# A nanobody against cell division protein ZapA

The target is cell division protein ZapA: MAQVMLDIGGRPHAVACRDGEESRVRMLGAMLAERWPVADRAAGGLSAERAMLFVALMLADDLDEAAHRPPEGAAVSEIALTRIADRLEGLAQALEQSPLEQSPPSA

The starting nanobody is: EVKLVESGGGLVQPGGSLRLSCAASGFSSRILLIGWYRQTPGKQRDLVADIFIDGFIDYGDSVKGRFTISRDNTKNTVYLQMNSLKPEDTAVYYCARIELGKGSLKFYWGQGTQVTVSS

The two are predicted to dock like this:
């Protein structure tokens, strides 16, 4: 068993791997590090956790586009559906907290 | 394509208040956040406040407690209430929208609205 230290956005992350897999783990870490600057800017520089969420979303989007078939029970698709449901519930809660005003439809 | 239109800037005395509006047209399931940045001449744009699609809100350190971001989903509008304004708040304020796009993030900017805090 080996350990690789990944540097992502100036933060070290220790990752265990099989002996001989160090180069592969470093390559995966580089994919994350490559996306970090834009993700960190989107997070306003305020939260490394939020920046990492954005990195994960960029990778999930790539994965979803590479798999052109509709997801069937895939973990990533289940996470996306759960997030959509959570956002719809959050929108409903926001409408309950804000006065409802009718506005013309866009377009 | 989504368009962002800012309004509400102007001249105000120190200690005063302004409310900025950002009207968004067009919808996309790829929106992650909408927010406000500001820029003074010769400097980079600084985060003022943002609101994520799930309702989470961030503020820049220099405006916490004085500025409040909010949104009205029925009007597709994001507001920035700016209270206790200081001369240091003088800047061009930009509405920004961040979308997830093709394995990256895309930034969209409004035209900017000038806020001037002066006696």
């Amino acid at each position: 068993m080996a350990q690789v230290m990944l540097d992502i956005g100036g933060r070290p992350h220790a990752v265990a791997c099989r002996d001989g897999e160090e180069s592969r783990v470093r390559m995966l870490g580089a994919m994350l590090a490559e996306r970090w600057p834009v993700a960190d800017r989107a997070a306003g520089g305020l939260s490394a956790e939020r920046a990492m969420l954005f990195v994960a979303l960029m990778l999930a989007d790539d994965l979803d586009e590479a798999a052109h078939r509709p997801p069937e029970g895939a973990a990533v698709s289940e996470i996306a559906l759960t997030r959509i449901a959570d956002r719809l519930e959050g929108l409903a809660q926001a409408l309950e907290q804000s006065p409802l005003e009718q506005s013309p439809p866009s377009a | 394509e989504v368009k962002l239109v800012e309004s509400g800037g102007g001249l105000v005395q120190p200690g005063g208040s302004l409310r900025l509006s950002c009207a968004a047209s067009g919808f996309s399931s790829r929106i992650l956040l909408i927010g406000w940045y500001r820029q003074t001449p010769g400097k980079q744009r600084d985060l003022v406040a943002d609101i994520f699609i799930d309702g989470f809100i961030d503020y820049g350190d220099s405006v916490k407690g004085r500025f409040t971001i909010s949104r009205d989903n029925t009007k597709n509008t994001v507001y920035l209430q700016m209270n206790s304004l200081k001369p240091e708040d003088t800047a061009v304020y930009y509405c920004a929208r961040i979308e997830l796009g093709k394995g990256s993030l895309k930034f969209y900017w409004g035209q900017g609205t000038q806020v001037t805090v002066s006696s």

All structures and binding outcomes described here are computed predictions, not measurements.

## The CDR2 and CDR3 loops

The first step, p.Phe52Leu + p.Phe107Asp (numbered sequentially along the chain), ranks worse than the starting nanobody, which remains the template, the best design so far. CDR2 trades an aromatic ring for a smaller aliphatic group, and CDR3 trades one for a charge. Neither design docks convincingly, so contacts cannot explain the difference.

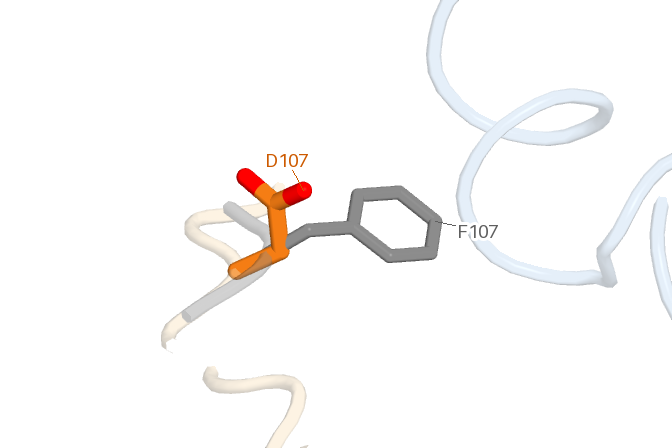
The p.Phe107Asp site, with the old binder overlaid on the new pose and no target residue near enough to draw; close-ups show old side chains in gray, new ones in orange and ZapA residues in blue. In every panel, a dashed line is a polar contact in that particular model; the description keeps to bonds found in a majority of the models.

With p.Phe27Asn + p.Phe56Glu + p.Leu100Tyr + p.Phe107Gln, the modelled interaction gets weaker. A phenylalanine in each CDR turns polar, while a CDR3 leucine becomes aromatic. Losing hydrophobic surface may be the cost, but there is no reliable complex to check that against.

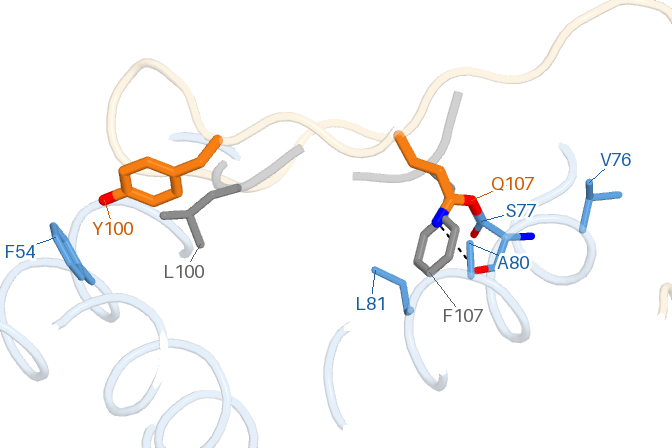
The p.Phe107Gln and p.Leu100Tyr sites, old binder overlaid, with ZapA Phe54, Val76, Ser77, Ala80 and Leu81.

On its own, p.Phe56Ser ranks about the same and is not carried forward. This variant can be placed on the target, with its CDR2 serine just grazing ZapA Arg50. The ring it replaces seems to contribute little at this stage.

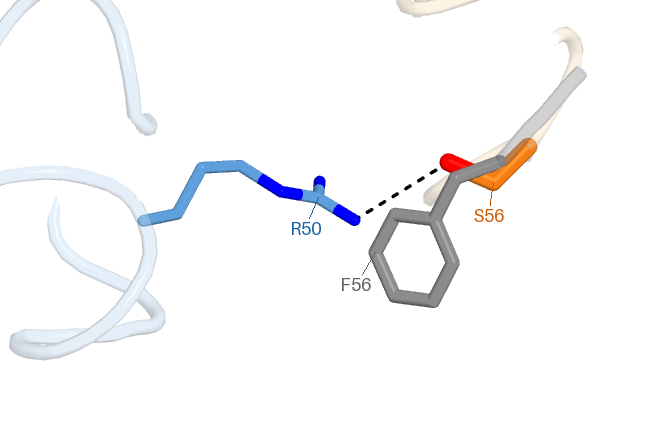
The p.Phe56Ser substitution beside ZapA Arg50.

Next, p.Phe52Tyr + p.Ser104Met leaves the modelled interaction essentially unchanged, and the template stays. The CDR2 ring gains a hydroxyl and CDR3 gains a flexible hydrophobic side chain, yet the nanobody's placement is uncertain with or without them.

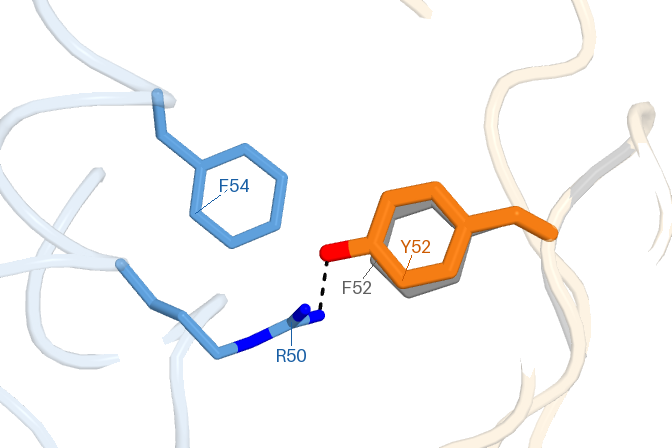
The p.Phe52Tyr site, old binder overlaid, with ZapA Arg50 and Phe54.

The combination p.Asp58Pro + p.Leu100Tyr + p.Leu105Tyr + p.Phe107Asp ranks worse. Proline removes a charge and constrains the CDR2 backbone, while CDR3 receives bulkier rings in place of leucines and an acid in place of phenylalanine. Any of these could be responsible, and there are no trustworthy contacts to distinguish them.

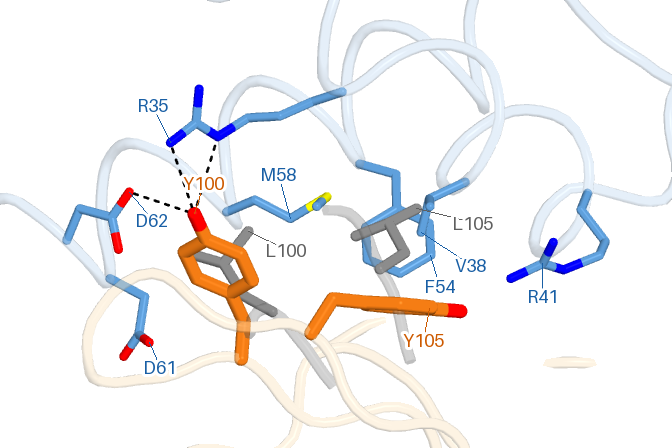
The p.Leu105Tyr and p.Leu100Tyr sites, old binder overlaid, with ZapA residues including Val38, Phe54, Met58 and Asp61.

With p.Asp50Thr + p.Lys106Tyr, the design ranks better and becomes the template. The nanobody now has a definable position on ZapA, although neither its Thr50 in CDR2 nor its Tyr106 in CDR3 keeps a consistent hold on the target. The effect may be indirect, perhaps through loop conformation, and cannot be assigned to either substitution alone.

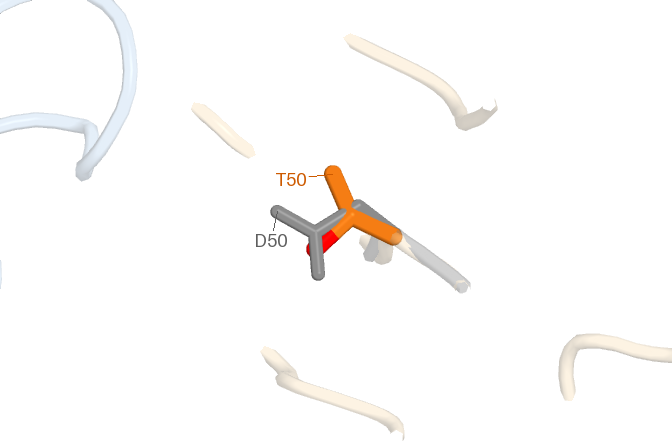
The p.Asp50Thr site, old binder overlaid, with no ZapA residue close enough to draw.

## The loops facing ZapA's helices

In CDR3, p.Ile98Trp + p.Gly103His makes the modelled interaction far weaker. The template's Ile98 rests against ZapA Ala42, and its Gly103 backbone hydrogen-bonds to ZapA Asp61 and Asp62. The variant no longer docks reliably. Both replacements add considerable bulk, and losing glycine may also restrict the backbone shape that reaches those acids.

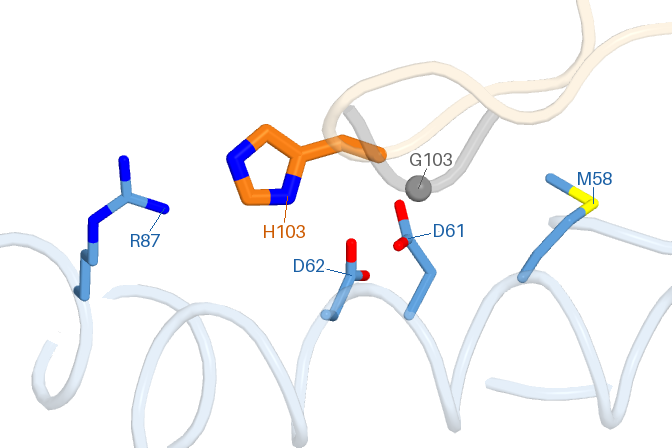
The p.Gly103His substitution with ZapA Met58, Asp61, Asp62 and Arg87.

In CDR2, p.Phe52Trp ranks far better and is carried into the template. The old phenylalanine lies against ZapA Arg50 and Phe54, whereas the tryptophan lies against Phe54 and Leu57. Elsewhere, the nanobody's framework Leu47 gains a main-chain hydrogen bond with the backbone of ZapA Gly44, and its Asp58 meets ZapA Leu46. Here the credit belongs to a single substitution. The broader indole probably covers this hydrophobic helix face more fully and helps seat the neighbouring framework. Leucine and tyrosine brought no such gain, though both were tried alongside other changes.

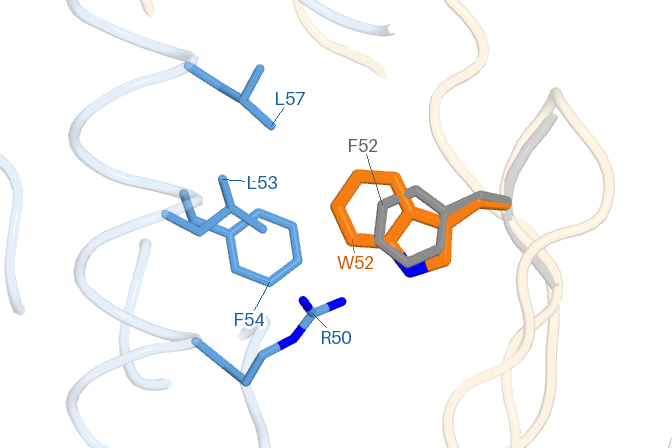
The p.Phe52Trp site, old binder overlaid, with ZapA Arg50, Leu53, Phe54 and Leu57.

The pair p.Ile98Trp + p.Phe107Ile ranks far worse. In CDR3, the tryptophan keeps the contact with ZapA Ala42 and also reaches Arg41. However, the template's Phe107 covers ZapA Val38, Arg41 and Ala42, and isoleucine finds no lasting contact there. The nanobody shifts, bringing its Trp52 and Phe56 onto ZapA Arg50. Its Tyr37 loses a hydrogen bond to the ZapA Ala42 backbone, and its Leu47 loses both the Gly44 hydrogen bond and contact with ZapA Ala43. Redistributing bulk in CDR3 appears to unseat the framework.

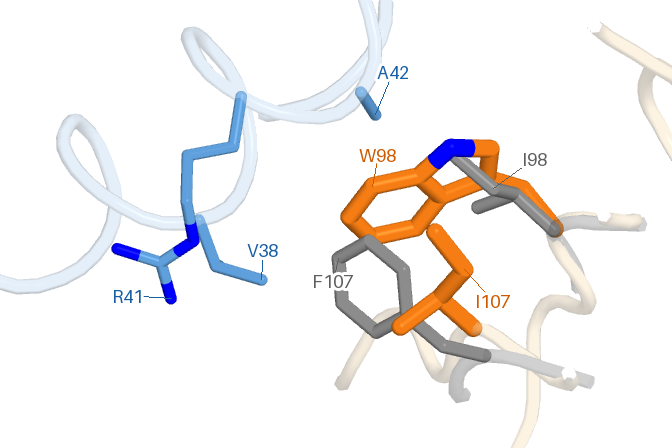
The p.Ile98Trp and p.Phe107Ile sites, old binder overlaid, with ZapA Val38, Arg41 and Ala42.

After p.Tyr59Arg + p.Ile98Met, the modelled interaction is much weaker. The template's CDR2 Tyr59 only brushes ZapA Leu46, while its Ile98 sits on ZapA Ala42; the variant has no dependable placement. Each replacement of Ile98 has accompanied a large loss, suggesting that a compact, branched side chain suits this spot. None was made alone, however, and the new positive charge could matter here.

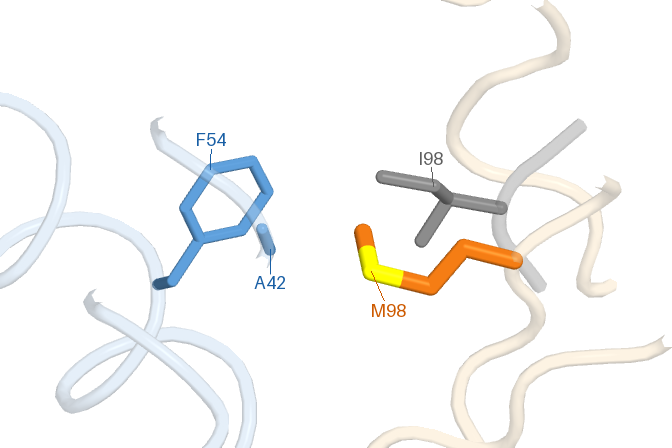
The p.Ile98Met substitution with ZapA Ala42 and Phe54.

Introducing p.Phe56Glu + p.Phe107His ranks far worse too. The nanobody's Phe56 makes only glancing contact with ZapA Arg50, whereas its Phe107 spreads over ZapA Val38, Arg41 and Ala42. The variant cannot be placed with confidence. Since serine was tolerated at binder position 56 in the starting design, suspicion falls on the smaller, more polar histidine ring, though glutamate is not cleared.

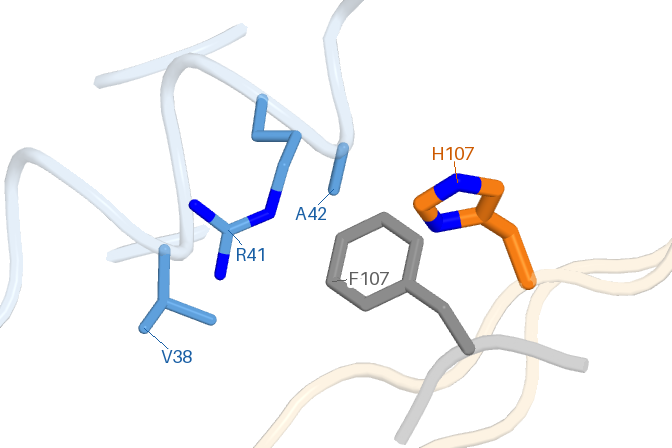
The p.Phe107His substitution with ZapA Val38, Arg41 and Ala42.

## The CDR3 tip and the polar positions of CDR2

The step p.Thr50Asp + p.Leu100Ile + p.Lys102Gly + p.Ser104Thr strengthens the modelled interaction, and all four substitutions enter the template. Binder position 50 returns to its original aspartate, which forms a salt bridge with ZapA Arg50 where threonine had no regular partner. In CDR3, Ile100 keeps leucine's contacts with ZapA Leu57 and Asp61 but gives up Met58. The binder's Gly102 retains the backbone hydrogen bond to ZapA Asp61, which needs no lysine side chain, and its Thr104 skims ZapA Val38 as well as the Met58 that serine grazed.

The nanobody also resettles. Its Tyr37 meets ZapA Gly44 and hydrogen-bonds to Arg50, its Leu47 exchanges ZapA Ala43 for Arg50, and its Asp58 leaves ZapA Leu46. This gathering around the arginine is a plausible source of the gain, although the step does not separate it from the CDR3 changes.

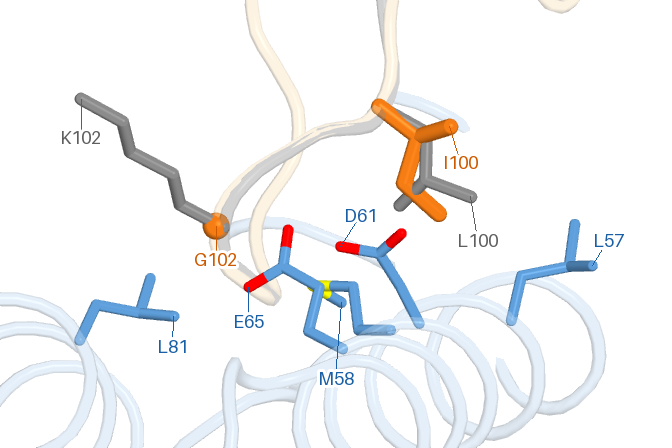
The p.Leu100Ile and p.Lys102Gly substitutions with ZapA Leu57, Met58, Asp61, Glu65 and Leu81.

The set p.Asp58Trp + p.Gly101His + p.Leu105Ile + p.Phe107Gln ranks far worse. The template's Asp58 also forms a salt bridge with ZapA Arg50, and tryptophan offers no stable contact in its place. In CDR3, His101 brushes ZapA Asp61 as glycine did, Ile105 swaps ZapA Val38 for Ala42 while keeping Phe54 and Met58, and Gln107 holds only ZapA Ala42. As the nanobody moves, its Ile98 reaches ZapA Phe54, but its Tyr37 lets go of ZapA Gly44 and Arg50, and its Leu47 loses the backbone hydrogen bond. The missing charge pair and aromatic cover could both contribute.

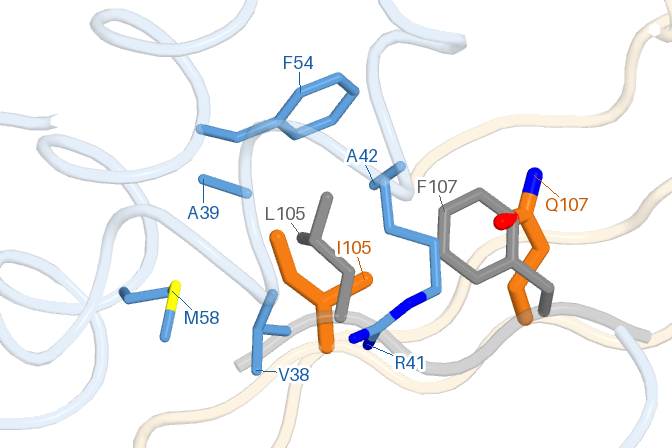
The p.Leu105Ile and p.Phe107Gln sites, old binder overlaid, with ZapA Val38, Ala39, Arg41, Ala42, Phe54 and Met58.

With p.Asp50Ala + p.Asp58Glu + p.Gly103His + p.Thr104Met, the modelled interaction weakens sharply, and no credible docking remains. Of the binder's aspartates paired with ZapA Arg50, one loses its charge and the other is lengthened. Histidine again replaces the glycine whose backbone bonds to ZapA Asp61, and methionine enlarges a residue that only skimmed ZapA Val38 and Met58. Disturbing either polar anchor might be enough.

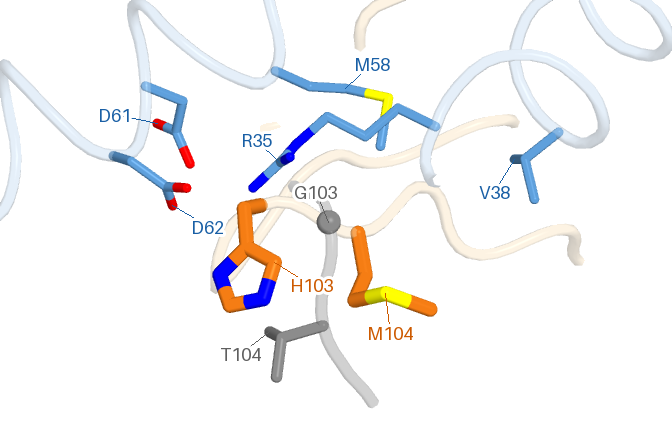
The p.Gly103His and p.Thr104Met substitutions with ZapA Arg35, Val38, Met58, Asp61 and Asp62.

For p.Asp54Ser + p.Glu99Asp, the ranking hardly moves and the template is kept. One substitution removes a CDR2 charge and the other shortens a CDR3 acid. Neither position engages ZapA consistently before or after, which probably explains the tolerance.

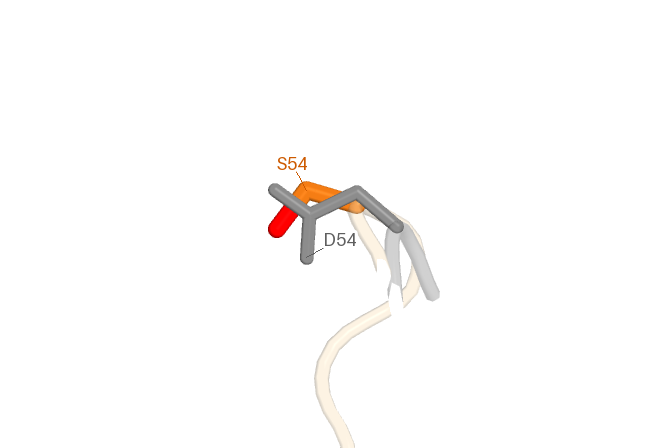
The p.Asp54Ser substitution, with no ZapA residue near enough to show.

## Around ZapA Phe54 and Arg50

The isomer swaps p.Leu32Ile + p.Leu105Ile rank worse. In CDR1, Leu32 lightly touches ZapA Phe54 and Leu57, while isoleucine sits more fully on Phe54 alone. In CDR3, residue 105 contacts ZapA Val38, Phe54 and Met58 either way. These contacts do not account for the loss, though branching closer to the backbone may subtly alter the fit.

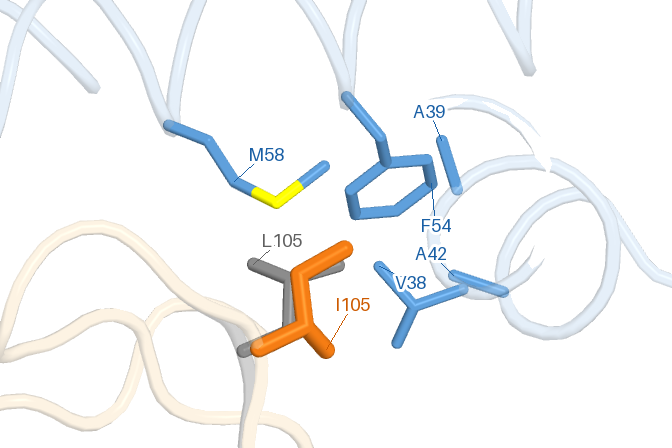
The p.Leu105Ile site, old binder overlaid, with ZapA Val38, Ala39, Ala42, Phe54 and Met58.

At the adjacent CDR1 position, p.Leu33Ala gives a far weaker modelled interaction. The leucine presses against ZapA Phe54, and with only a methyl group left the nanobody has no well-defined placement. Alanine is presumably too short to fill the space beside that ring.

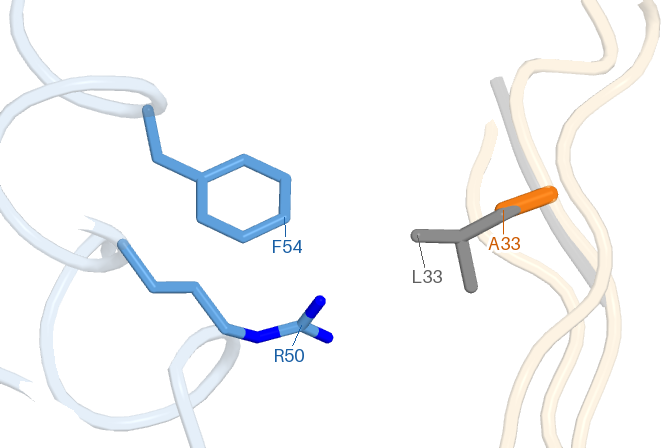
The p.Leu33Ala variant overlaid on the earlier design's pose, with ZapA Arg50 and Phe54.

At the same site, p.Leu33Gly also ranks far worse. The side chain that met ZapA Phe54 is now gone entirely, and docking is again uncertain. Glycine adds flexibility, but the similar result with alanine points to lost hydrophobic bulk as the shared cause.

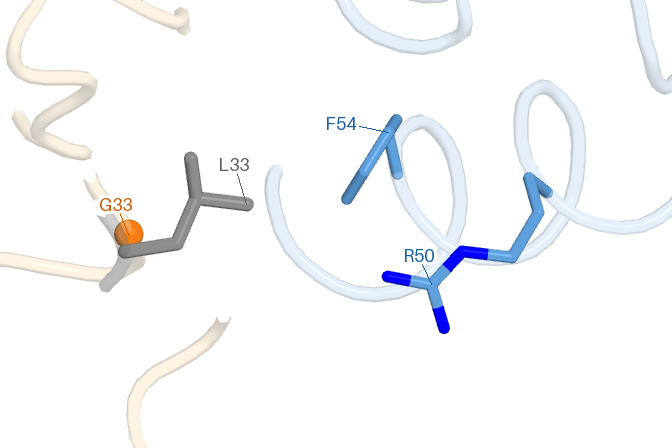
The p.Leu33Gly substitution with ZapA Arg50 and Phe54.

In CDR2, p.Asp50Gln makes the modelled interaction much weaker. The salt bridge to ZapA Arg50 gives way to a hydrogen bond with the ZapA Ala42 backbone. The nanobody's Tyr37 loses its own bond to that backbone, along with its contacts to ZapA Gly44 and Arg50. New contacts from binder Trp52 and Phe56 to ZapA Arg50, and from binder Asp58 to ZapA Leu46, do not compensate. Neutral threonine served here in earlier templates, so charge may be only part of the explanation: the longer glutamine also seems to displace Tyr37.

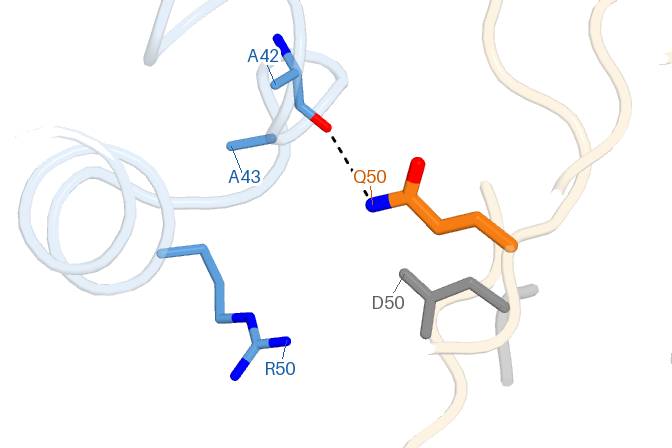
The p.Asp50Gln substitution with ZapA Ala42, Ala43 and Arg50.

## The whole interface

The best design overall is: EVKLVESGGGLVQPGGSLRLSCAASGFSSRILLIGWYRQTPGKQRDLVADIWIDGFIDYGDSVKGRFTISRDNTKNTVYLQMNSLKPEDTAVYYCARIEIGGGTLYFYWGQGTQVTVSS

It carries p.Phe52Trp + p.Leu100Ile + p.Lys102Gly + p.Ser104Thr + p.Lys106Tyr, with binder position 50 back at aspartate. It ranks far better than the starting nanobody, and its interface is predicted with confidence.

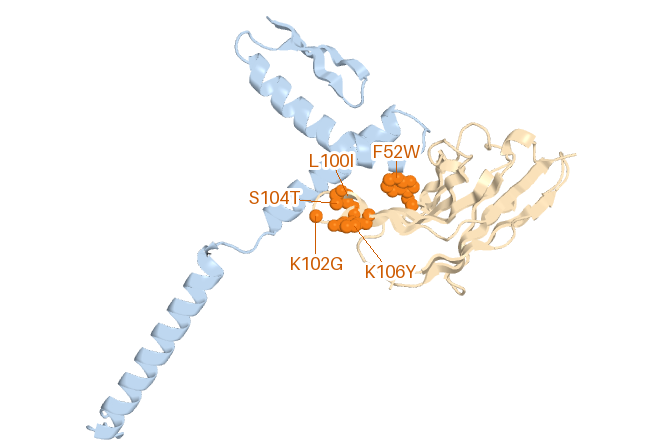
The whole final complex, with ZapA in pale blue, the nanobody in pale orange and side chains that differ from the start as orange spheres.

The predictions favor broad hydrophobic cover of ZapA's helices. The clearest evidence is for tryptophan at binder position 52, lying across ZapA Leu53, Phe54 and Leu57, and leucine at binder position 33, against ZapA Phe54. CDR3 extends that cover, with Ile98 on the target's Ala42, Ile100 on its Leu57 and Asp61, Leu105 on its Val38, Phe54 and Met58, and Phe107 on its Val38, Arg41 and Ala42. These CDR3 preferences are less certain because they come from combined substitutions.

They also favor short acidic side chains at binder positions 50 and 58, paired with ZapA Arg50. Framework Tyr37 and Leu47, though never varied, flank that arginine and hydrogen-bond to the target's backbone at Ala42 and Gly44, respectively. At the CDR3 tip, Gly102 and Gly103 present their backbone to ZapA Asp61.

The changes to avoid, by these predictions, are shrinking the nanobody's Leu33 and putting glutamine at its position 50. With less certainty, the same goes for replacing its Ile98, Phe107 or Asp58, or putting histidine at its position 103. A new contact is not expected to help if it comes at the cost of the framework's hydrogen bonds.